An asparagine near the end of the target's last helix met three residues of the starting nanobody's CDR3 loop. From there the site extended across neighbouring helices, a loop and the N-terminal tail. The target was a four-helix bundle protein from Verrucomicrobiae, possibly a single domain of it. All structures and outcomes described here were computed, and none came from a binding experiment.

Target: MEEREPTYDLEERTFQFALAVRLCISKFQWTKTQWSDCDQLLRSSGSVAANYIEANNAVSKPDFLFRIRIAKKEASESKLWLRLLGETSENESTQAALSVLFKESDELTRILATILRNSK

Starting nanobody: QVQLVETGGGLVQTGGSLRLSCKASGRTSSIPSVGWFRQAPGKERDFVAKISWSSGRTTYADSVKGRFTISRDNASNMVYLLMNNLKPEDTAVYYCAALTLDRISPGEYGIDEYWGQGTQVTVSS

Structure prediction before any mutation:
């Protein structure tokens, strides 16, 4: 039976996700119809990291899970904006970068869901 | 495994002071924060204070702000609760608590809750 492994790296991982989103948005050109989606993605991706930091400050299970639930919601919302930006972009380099971010947001959503499922 | 052990409880008169200690041992590098809770007879366990292990950021329940101080010593894995101007309403068993977030298997995580055995604080009139 494998021993449980500490996950203090999730704080860094969620920060790196939010950072990677910001670098992607600043690197590429966006059409006027994409501007709102970029703004929403900036907000949602940052909120994943911010809520995970708050979860790390929790000392009770209900408080922790409340923050994880929010972080999961924001990670799931980030998937939406990333998909919309990908479907509306024609540049292959842009599409590839968005696909990498989409995969990470999807994985974060699933990880956060396991925390909620396994922590009852 | 994480183990938490409280010490420093006792009997004190109204207006007095006590300092509680919480010794963390085991896999303490996986603890992001430590908190104090208290439970009076017949009541639910109430939050008192918490401190971030890494940043030292503190949060207090309104009922203890200005009277209680939480602090940490990372070198010794100790968390302290200095309780000043104690009132009979502070009479309770005091517990320290922590959470760990662990990987159960690839891509699957869960939290574990750890509590000490508690230390009795009795404030006499």
């Amino acid at each position: 039976m494998e021993e449980r492994e500490p996950t203090y790296d999730l704080e860094e991982r969620t920060f790196q996700f939010a950072l990677a989103v910001r670098l992607c948005i600043s690197k590429f050109q966006w059409t006027k119809t994409q501007w709102s989606d970029c703004d929403q993605l900036l907000r949602s991706s940052g909120s994943v990291a911010a809520n995970y930091i708050e979860a790390n400050n929790a000392v009770s299970k209900p408080d922790f899970l409340f923050r994880i639930r929010i972080a999961k919601k924001e990670a799931s919302e980030s998937k939406l904006w990333l998909r919309l930006l990908g479907e509306t972009s024609e540049n292959e380099s842009t599409q590839a970068a968005l696909s990498v971010l989409f995969k990470e947001s999807d994985e974060l959503t699933r990880i956060l869901a396991t925390i909620l499922r396994n922590s009852k | 495994q994480v183990q938490l052990v409280e010490t420093g409880g006792g009997l004190v008169q109204t207006g007095g002071s006590l300092r509680l200690s919480c010794k963390a041992s085991g896999r303490t590098s996986s603890i992001p924060s430590v908190g104090w809770f208290r439970q009076a007879p017949g009541k639910e366990r109430d939050f008192v204070a918490k401190i971030s292990w890494s940043s030292g950021r503190t949060t207090y329940a309104d009922s203890v702000k200005g009277r209680f101080t939480i602090s940490r010593d990372n070198a010794s894995n100790m968390v302290y609760l200095l309780m000043n101007n104690l009132k009979p309403e502070d009479t309770a068993v005091y517990y320290c608590a922590a959470l760990t977030l662990d990987r159960i298997s690839p891509g699957e995580y869960g939290i574990d809750e750890y509590w000490g055995q508690g230390t009795q604080v009795t404030v006499s009139s």

Residues were numbered sequentially along each chain, not by an antibody scheme. Every substitution was made in the nanobody, and each design was built on and compared with the template, the best design up to that point.

## Design 1: G107→K

G107, in CDR3, only grazed target I111 and T114. Predicted binding under G107→K was severely impaired, and the substitution was dropped. No reliable bound arrangement emerged. Glycine permits backbone angles that are unfavourable for lysine, so the loop may have lost a shape it needed.

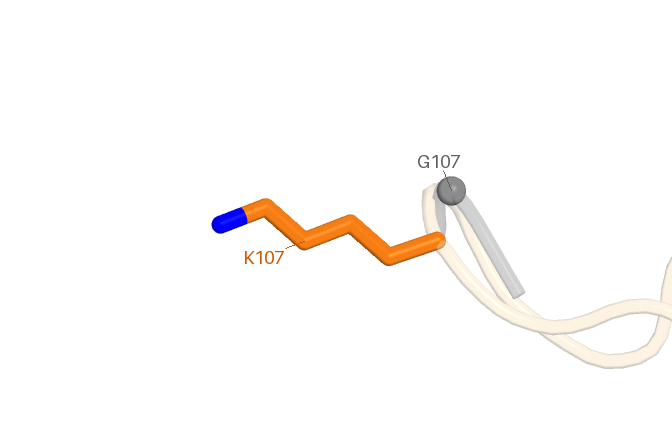
G107→K is shown with the old side chain in gray and the new one in orange, with no target residue (blue in the close-ups) near enough to draw. These views use one predicted model apiece and draw its polar contacts as dashes; the discussion ignores those that don't recur across predictions.

## Design 2: R103→H

R103, in CDR3, held target E5 through packing, a salt bridge and a hydrogen bond between backbones. R103→H pushed predicted binding downward and was not kept. The variant could not be placed with confidence. Histidine is shorter and mostly uncharged, so it probably could not sustain the salt bridge of this pose.

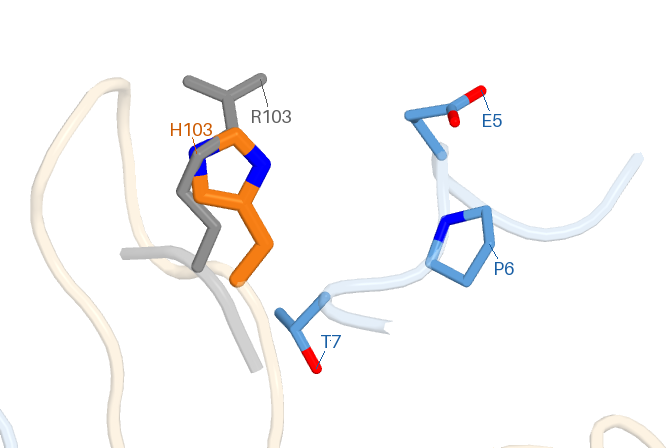
R103→H is shown with target E5, P6 and T7.

## Design 3: S33→G

S33, in CDR1, hydrogen-bonded to the backbone of target N56 and packed against N57. The S33→G variant was predicted to bind more weakly than the template and was set aside. Its position on the target was uncertain. Removing the side chain may have cost those contacts and loosened CDR1.

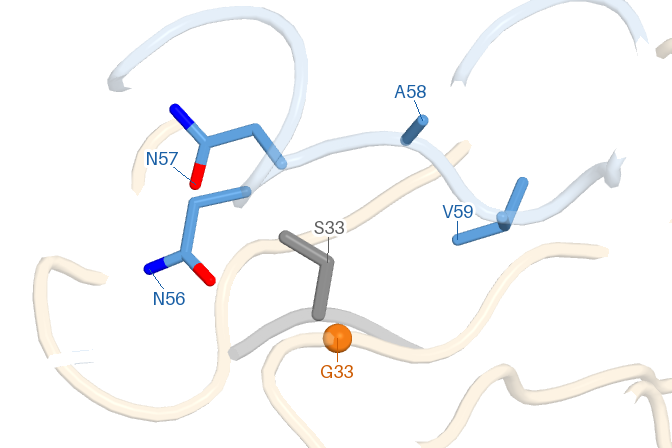
S33→G is shown with target N56, N57, A58 and V59.

## Design 4: P32→G/L99→D

P32, in CDR1, rested on target N56, while L99, in CDR3, lay against target A58, V59, S60 and F64. Predicted binding under P32→G/L99→D was impaired, and the template stood. No dependable pose was found. A charge beside a largely nonpolar patch and a more flexible CDR1 were both plausible causes, but their effects could not be separated.

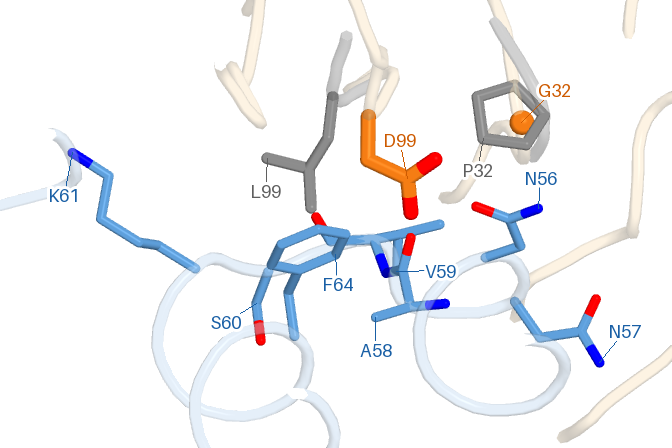
P32→G/L99→D, laid onto the earlier design's pose, is shown with target N56 to K61 and F64.

## Design 5: G35→Y

G35, in CDR1, made marginal contact with target V59. G35→Y lowered predicted binding and was discarded. The complex was too uncertain for contacts to be assigned. A large ring may have crowded the target loop or the nanobody's own side chains.

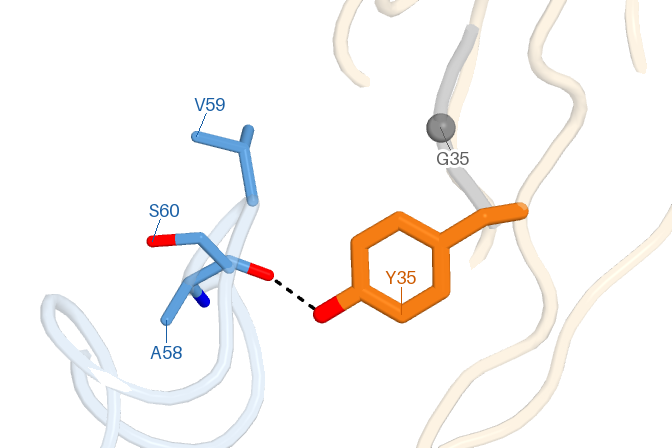
G35→Y is shown with target A58, V59 and S60.

## Design 6: P32→N

P32 packed against target N56, but proline has no hydrogen-bond donor to offer. The P32→N variant was predicted to bind more strongly than the template and replaced it. N32 hydrogen-bonded to target N56, a pairing that suits two amides and probably contributed to the gain. The interface also rearranged: nanobody S33 lost its contacts with target N56 and N57, and framework F37 left target V59.

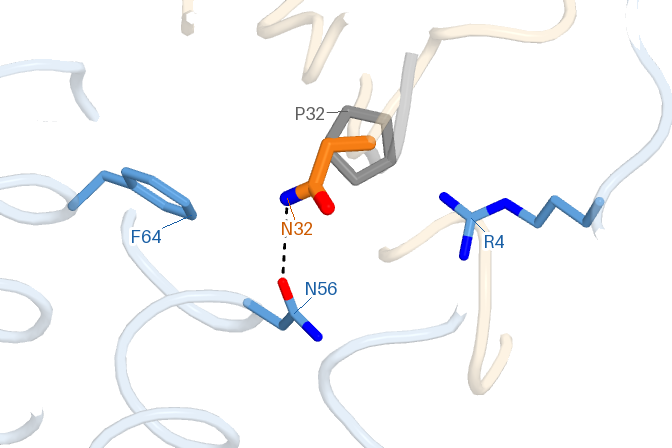
P32→N, with the old binder laid onto the new pose, is shown with target R4, N56 and F64.

## Design 7: K50→Y

In the new template, K50 of CDR2 packed against target N57 and A58. Predicted binding under K50→Y was preserved, and lysine was retained. Y50 kept both contacts, reached target V59 and hydrogen-bonded to the backbone of A58. Either long side chain could apparently lie along this loop, and the added contacts brought no clear advantage.

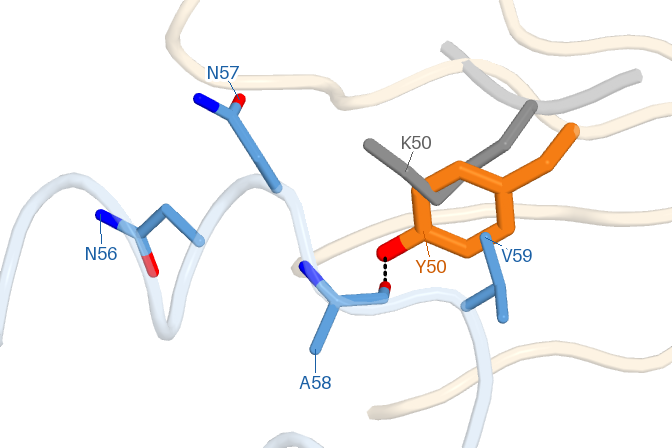
K50→Y is shown with target N56, N57, A58 and V59.

## Design 8: L101→F/Y109→L

Both CDR3 residues touched target I115. Y109 also packed against target L10 and I111 and made backbone-mediated hydrogen bonds with T114, I115 and N118. L101→F/Y109→L drove predicted binding sharply downward and was rejected. No credible pose remained. Both replacements were hydrophobic, which suggested that shape mattered here, although neither could be blamed individually.

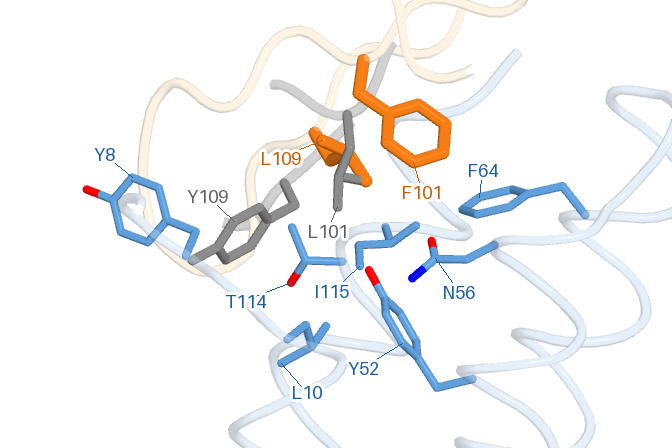
L101→F/Y109→L is shown with target Y8, L10, Y52, N56, F64, T114 and I115.

## Design 9: S54→N

S54, in CDR2, lightly brushed target E11. Predicted binding of the S54→N variant was on par with that of the template, which stayed in place. N54 packed against target Y8, and nanobody S52 gained a hydrogen bond to the backbone of target N56. The position seemed peripheral enough to accept either small polar residue.

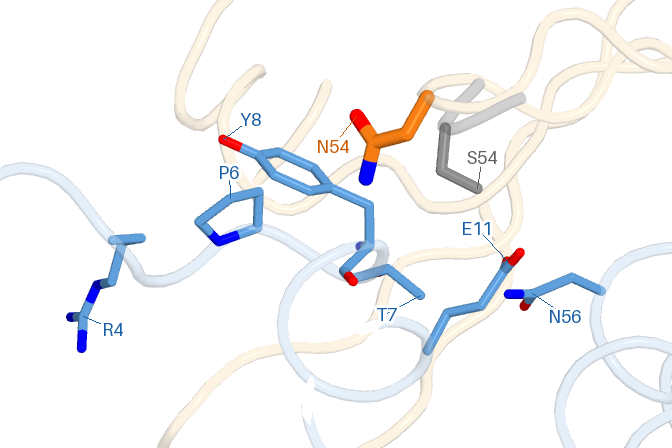
S54→N is shown with target R4, P6, T7, Y8, E11 and N56.

## Design 10: S52→R/I111→L

S52, in CDR2, scarcely reached target N56. Nanobody I111, in CDR3, packed against target F64 and S119, with a backbone hydrogen bond to the latter. Predicted binding under S52→R/I111→L was improved, and both substitutions entered the template.

R52 formed a salt bridge with target E11 and packed against N56. L111 kept the hydrogen bond and lay against target K61, F64 and L65. Arginine's reach and charge suited the glutamate, and leucine's branching may have fitted the nonpolar patch better, but the gain could not be divided between them.

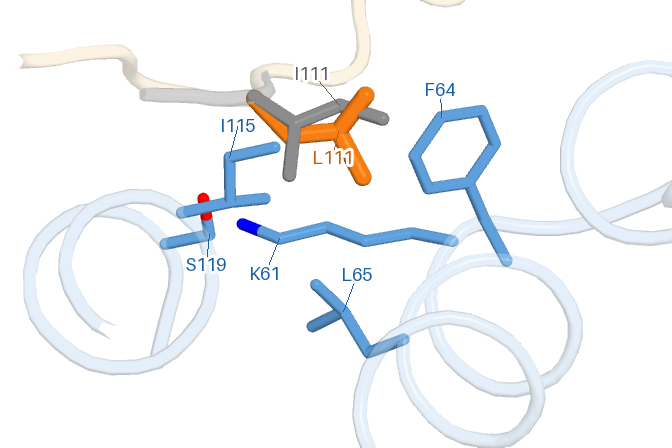
The I111→L substitution is shown with target K61, F64, L65, I115 and S119.

## Design 11: Y109→S

Y109 covered target L10, I111 and I115, while its backbone hydrogen-bonded to target T114 and N118. Y109→S pushed predicted binding far downward and was not carried forward. The variant had no well-defined position on the target. Serine kept a hydroxyl but was too small to cover the three aliphatic side chains, suggesting that the ring anchored CDR3.

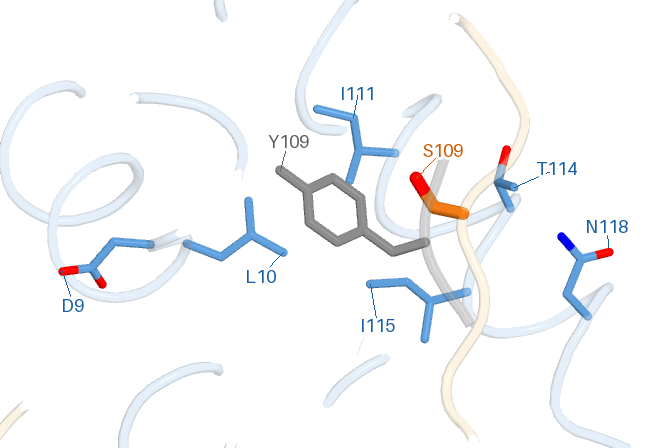
Y109→S is shown with target D9, L10, I111, T114, I115 and N118.

## Design 12: I104→L

I104, in CDR3, packed against target N118. The I104→L variant had weaker predicted binding than the template and was dropped. L104 made the same contact. Elsewhere, nanobody L99 gained packing on target F64, and nanobody L111 lost its backbone hydrogen bond to target S119. The altered branching may have shifted the loop, though the local contacts did not explain the decline.

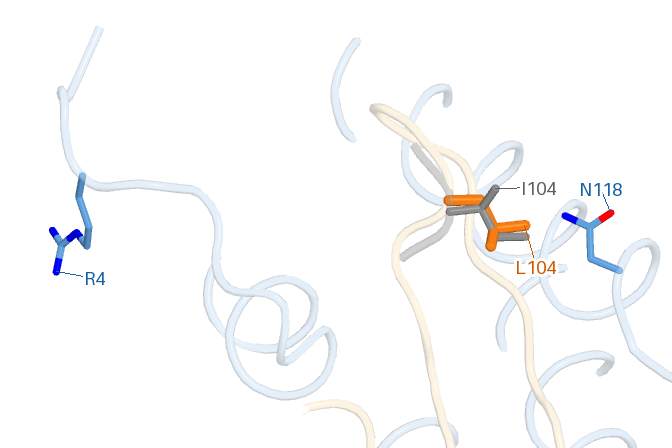
I104→L is shown with target R4 and N118.

## Design 13: R103→E

In this template, R103 only skimmed target R4 and E5. Predicted binding under R103→E was preserved, and arginine remained. E103 made no persistent target contact. Nanobody R57 gained a salt bridge with target E11, nanobody L99 reached target F64, and nanobody L111 exchanged its hydrogen bond to target S119 for packing. Charge reversal was probably tolerated because the salt bridge to target E5, present when histidine was tried, had already gone.

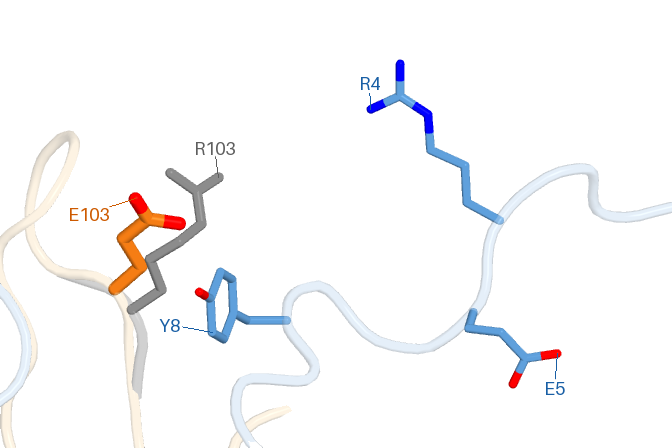
R103→E is shown with target R4, E5 and Y8.

## Design 14: Y109→F

The Y109 ring lay on target L10, I111 and I115, with backbone hydrogen bonds to target T114 and N118. Y109→F moved predicted binding downward, so tyrosine was kept. F109 reproduced all these contacts, although nanobody L111 lost its hydrogen bond to target S119. That bond had also been lost without penalty under R103→E, so the contacts left the hydroxyl's value unexplained. The setback was smaller than with serine, consistent with the ring doing much of the work.

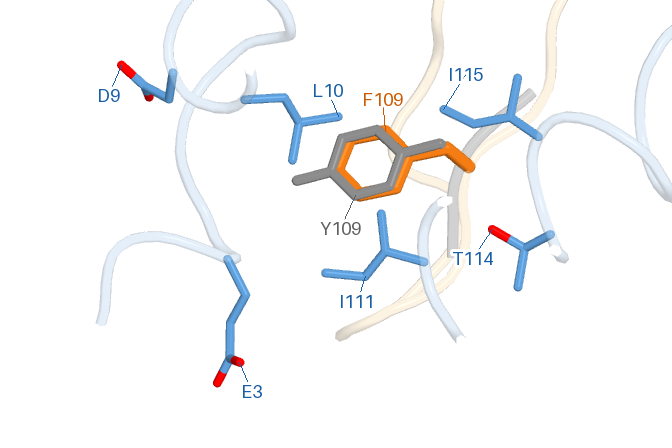
Y109→F is shown with target E3, D9, L10, I111, T114 and I115.

## Design 15: S29→N/L101→I

S29, in CDR1, had no lasting target contact, and L101 packed against target I115. The S29→N/L101→I variant was predicted to bind more weakly than the template and was not adopted.

N29 stayed clear of the target, while I101 touched target F64 instead of I115. Nanobody L99 also reached F64, and nanobody D102 gained a salt bridge with target R4. Nanobody K50 left target A58, and nanobody L111 traded its hydrogen bond to target S119 for packing. Lost cover of I115 was a plausible cause, but neither substitution was tested alone.

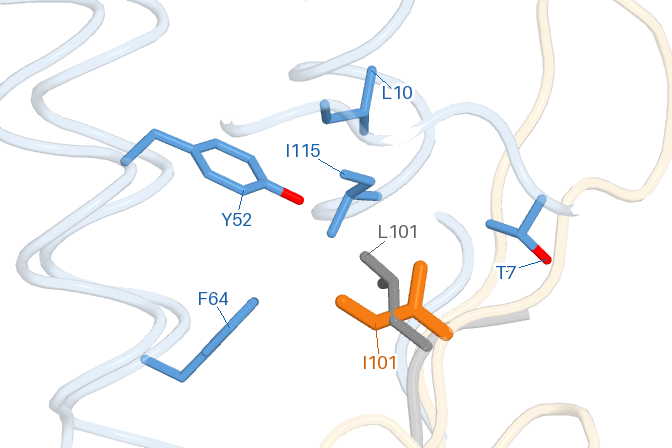
The L101→I substitution is shown with target T7, L10, Y52, F64 and I115.

## Design 16: G110→R

G110, in CDR3, was in faint contact with target N118 and S119. Predicted binding under G110→R was improved, and this design became the template. R110 packed against target N118 without forming a salt bridge. The benefit may have come from covering more of the helix end or from stiffening the loop.

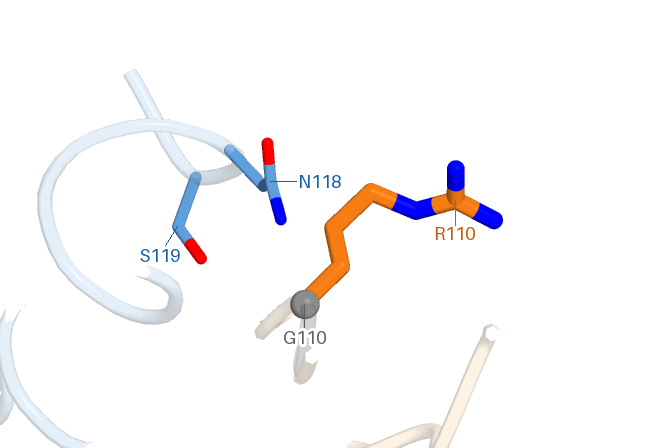
G110→R is shown with target N118 and S119.

## Design 17: R57→S

Nanobody R57, in CDR2, sat at the fringe of target I53 and N57. R57→S left predicted binding essentially unchanged, and the template was retained. S57 made no consistent target contact, while nanobody K50 gained packing on target N57. The arginine had apparently contributed little.

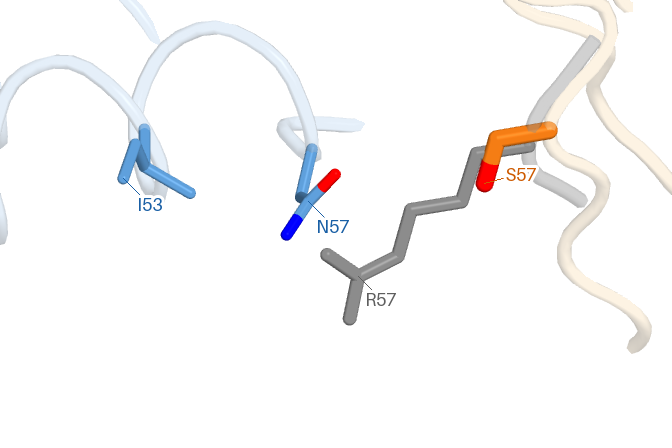
R57→S is shown with target I53 and N57.

## The resulting nanobody and the target's preferences

The best design overall was design 16, which carried P32→N/S52→R/G110→R/I111→L. Its predicted binding was far better than that of the starting nanobody, though its interface was modelled with only moderate confidence.

Final nanobody: QVQLVETGGGLVQTGGSLRLSCKASGRTSSINSVGWFRQAPGKERDFVAKIRWSSGRTTYADSVKGRFTISRDNASNMVYLLMNNLKPEDTAVYYCAALTLDRISPGEYRLDEYWGQGTQVTVSS

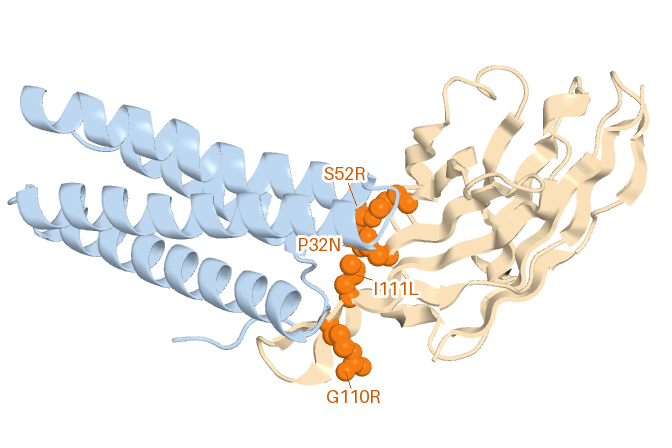
The whole final complex is shown with the target in pale blue, the nanobody in pale orange and the side chains that differ from the start as orange spheres.

Above all, the predictions favoured tyrosine at nanobody position 109, covering target L10, I111 and I115, with L101 alongside on I115. Around target N118, they favoured isoleucine at nanobody position 104 and arginine at 110, while nanobody E108 hydrogen-bonded to N118 and paired with target R117.

Near target N56, the preferred binder offered a hydrogen-bonding amide at position 32. Arginine at 52, facing target E11, and leucine at 111, facing target K61, F64 and L65, were favoured as a pair. Nanobody F47, K50 and L99 lined the target loop from A58 to S60. Positions 50, 54 and 57 each tolerated the alternative tried, while tolerance at 103 appeared to depend on the pose.

The predictions argued against removing either the ring or the hydroxyl of nanobody Y109 and, in the starting pose, against placing large side chains at G35 or G107 or stripping the side chain from S33. Even conservative exchanges in CDR3 could lower predicted binding, and additional contacts did not by themselves raise it.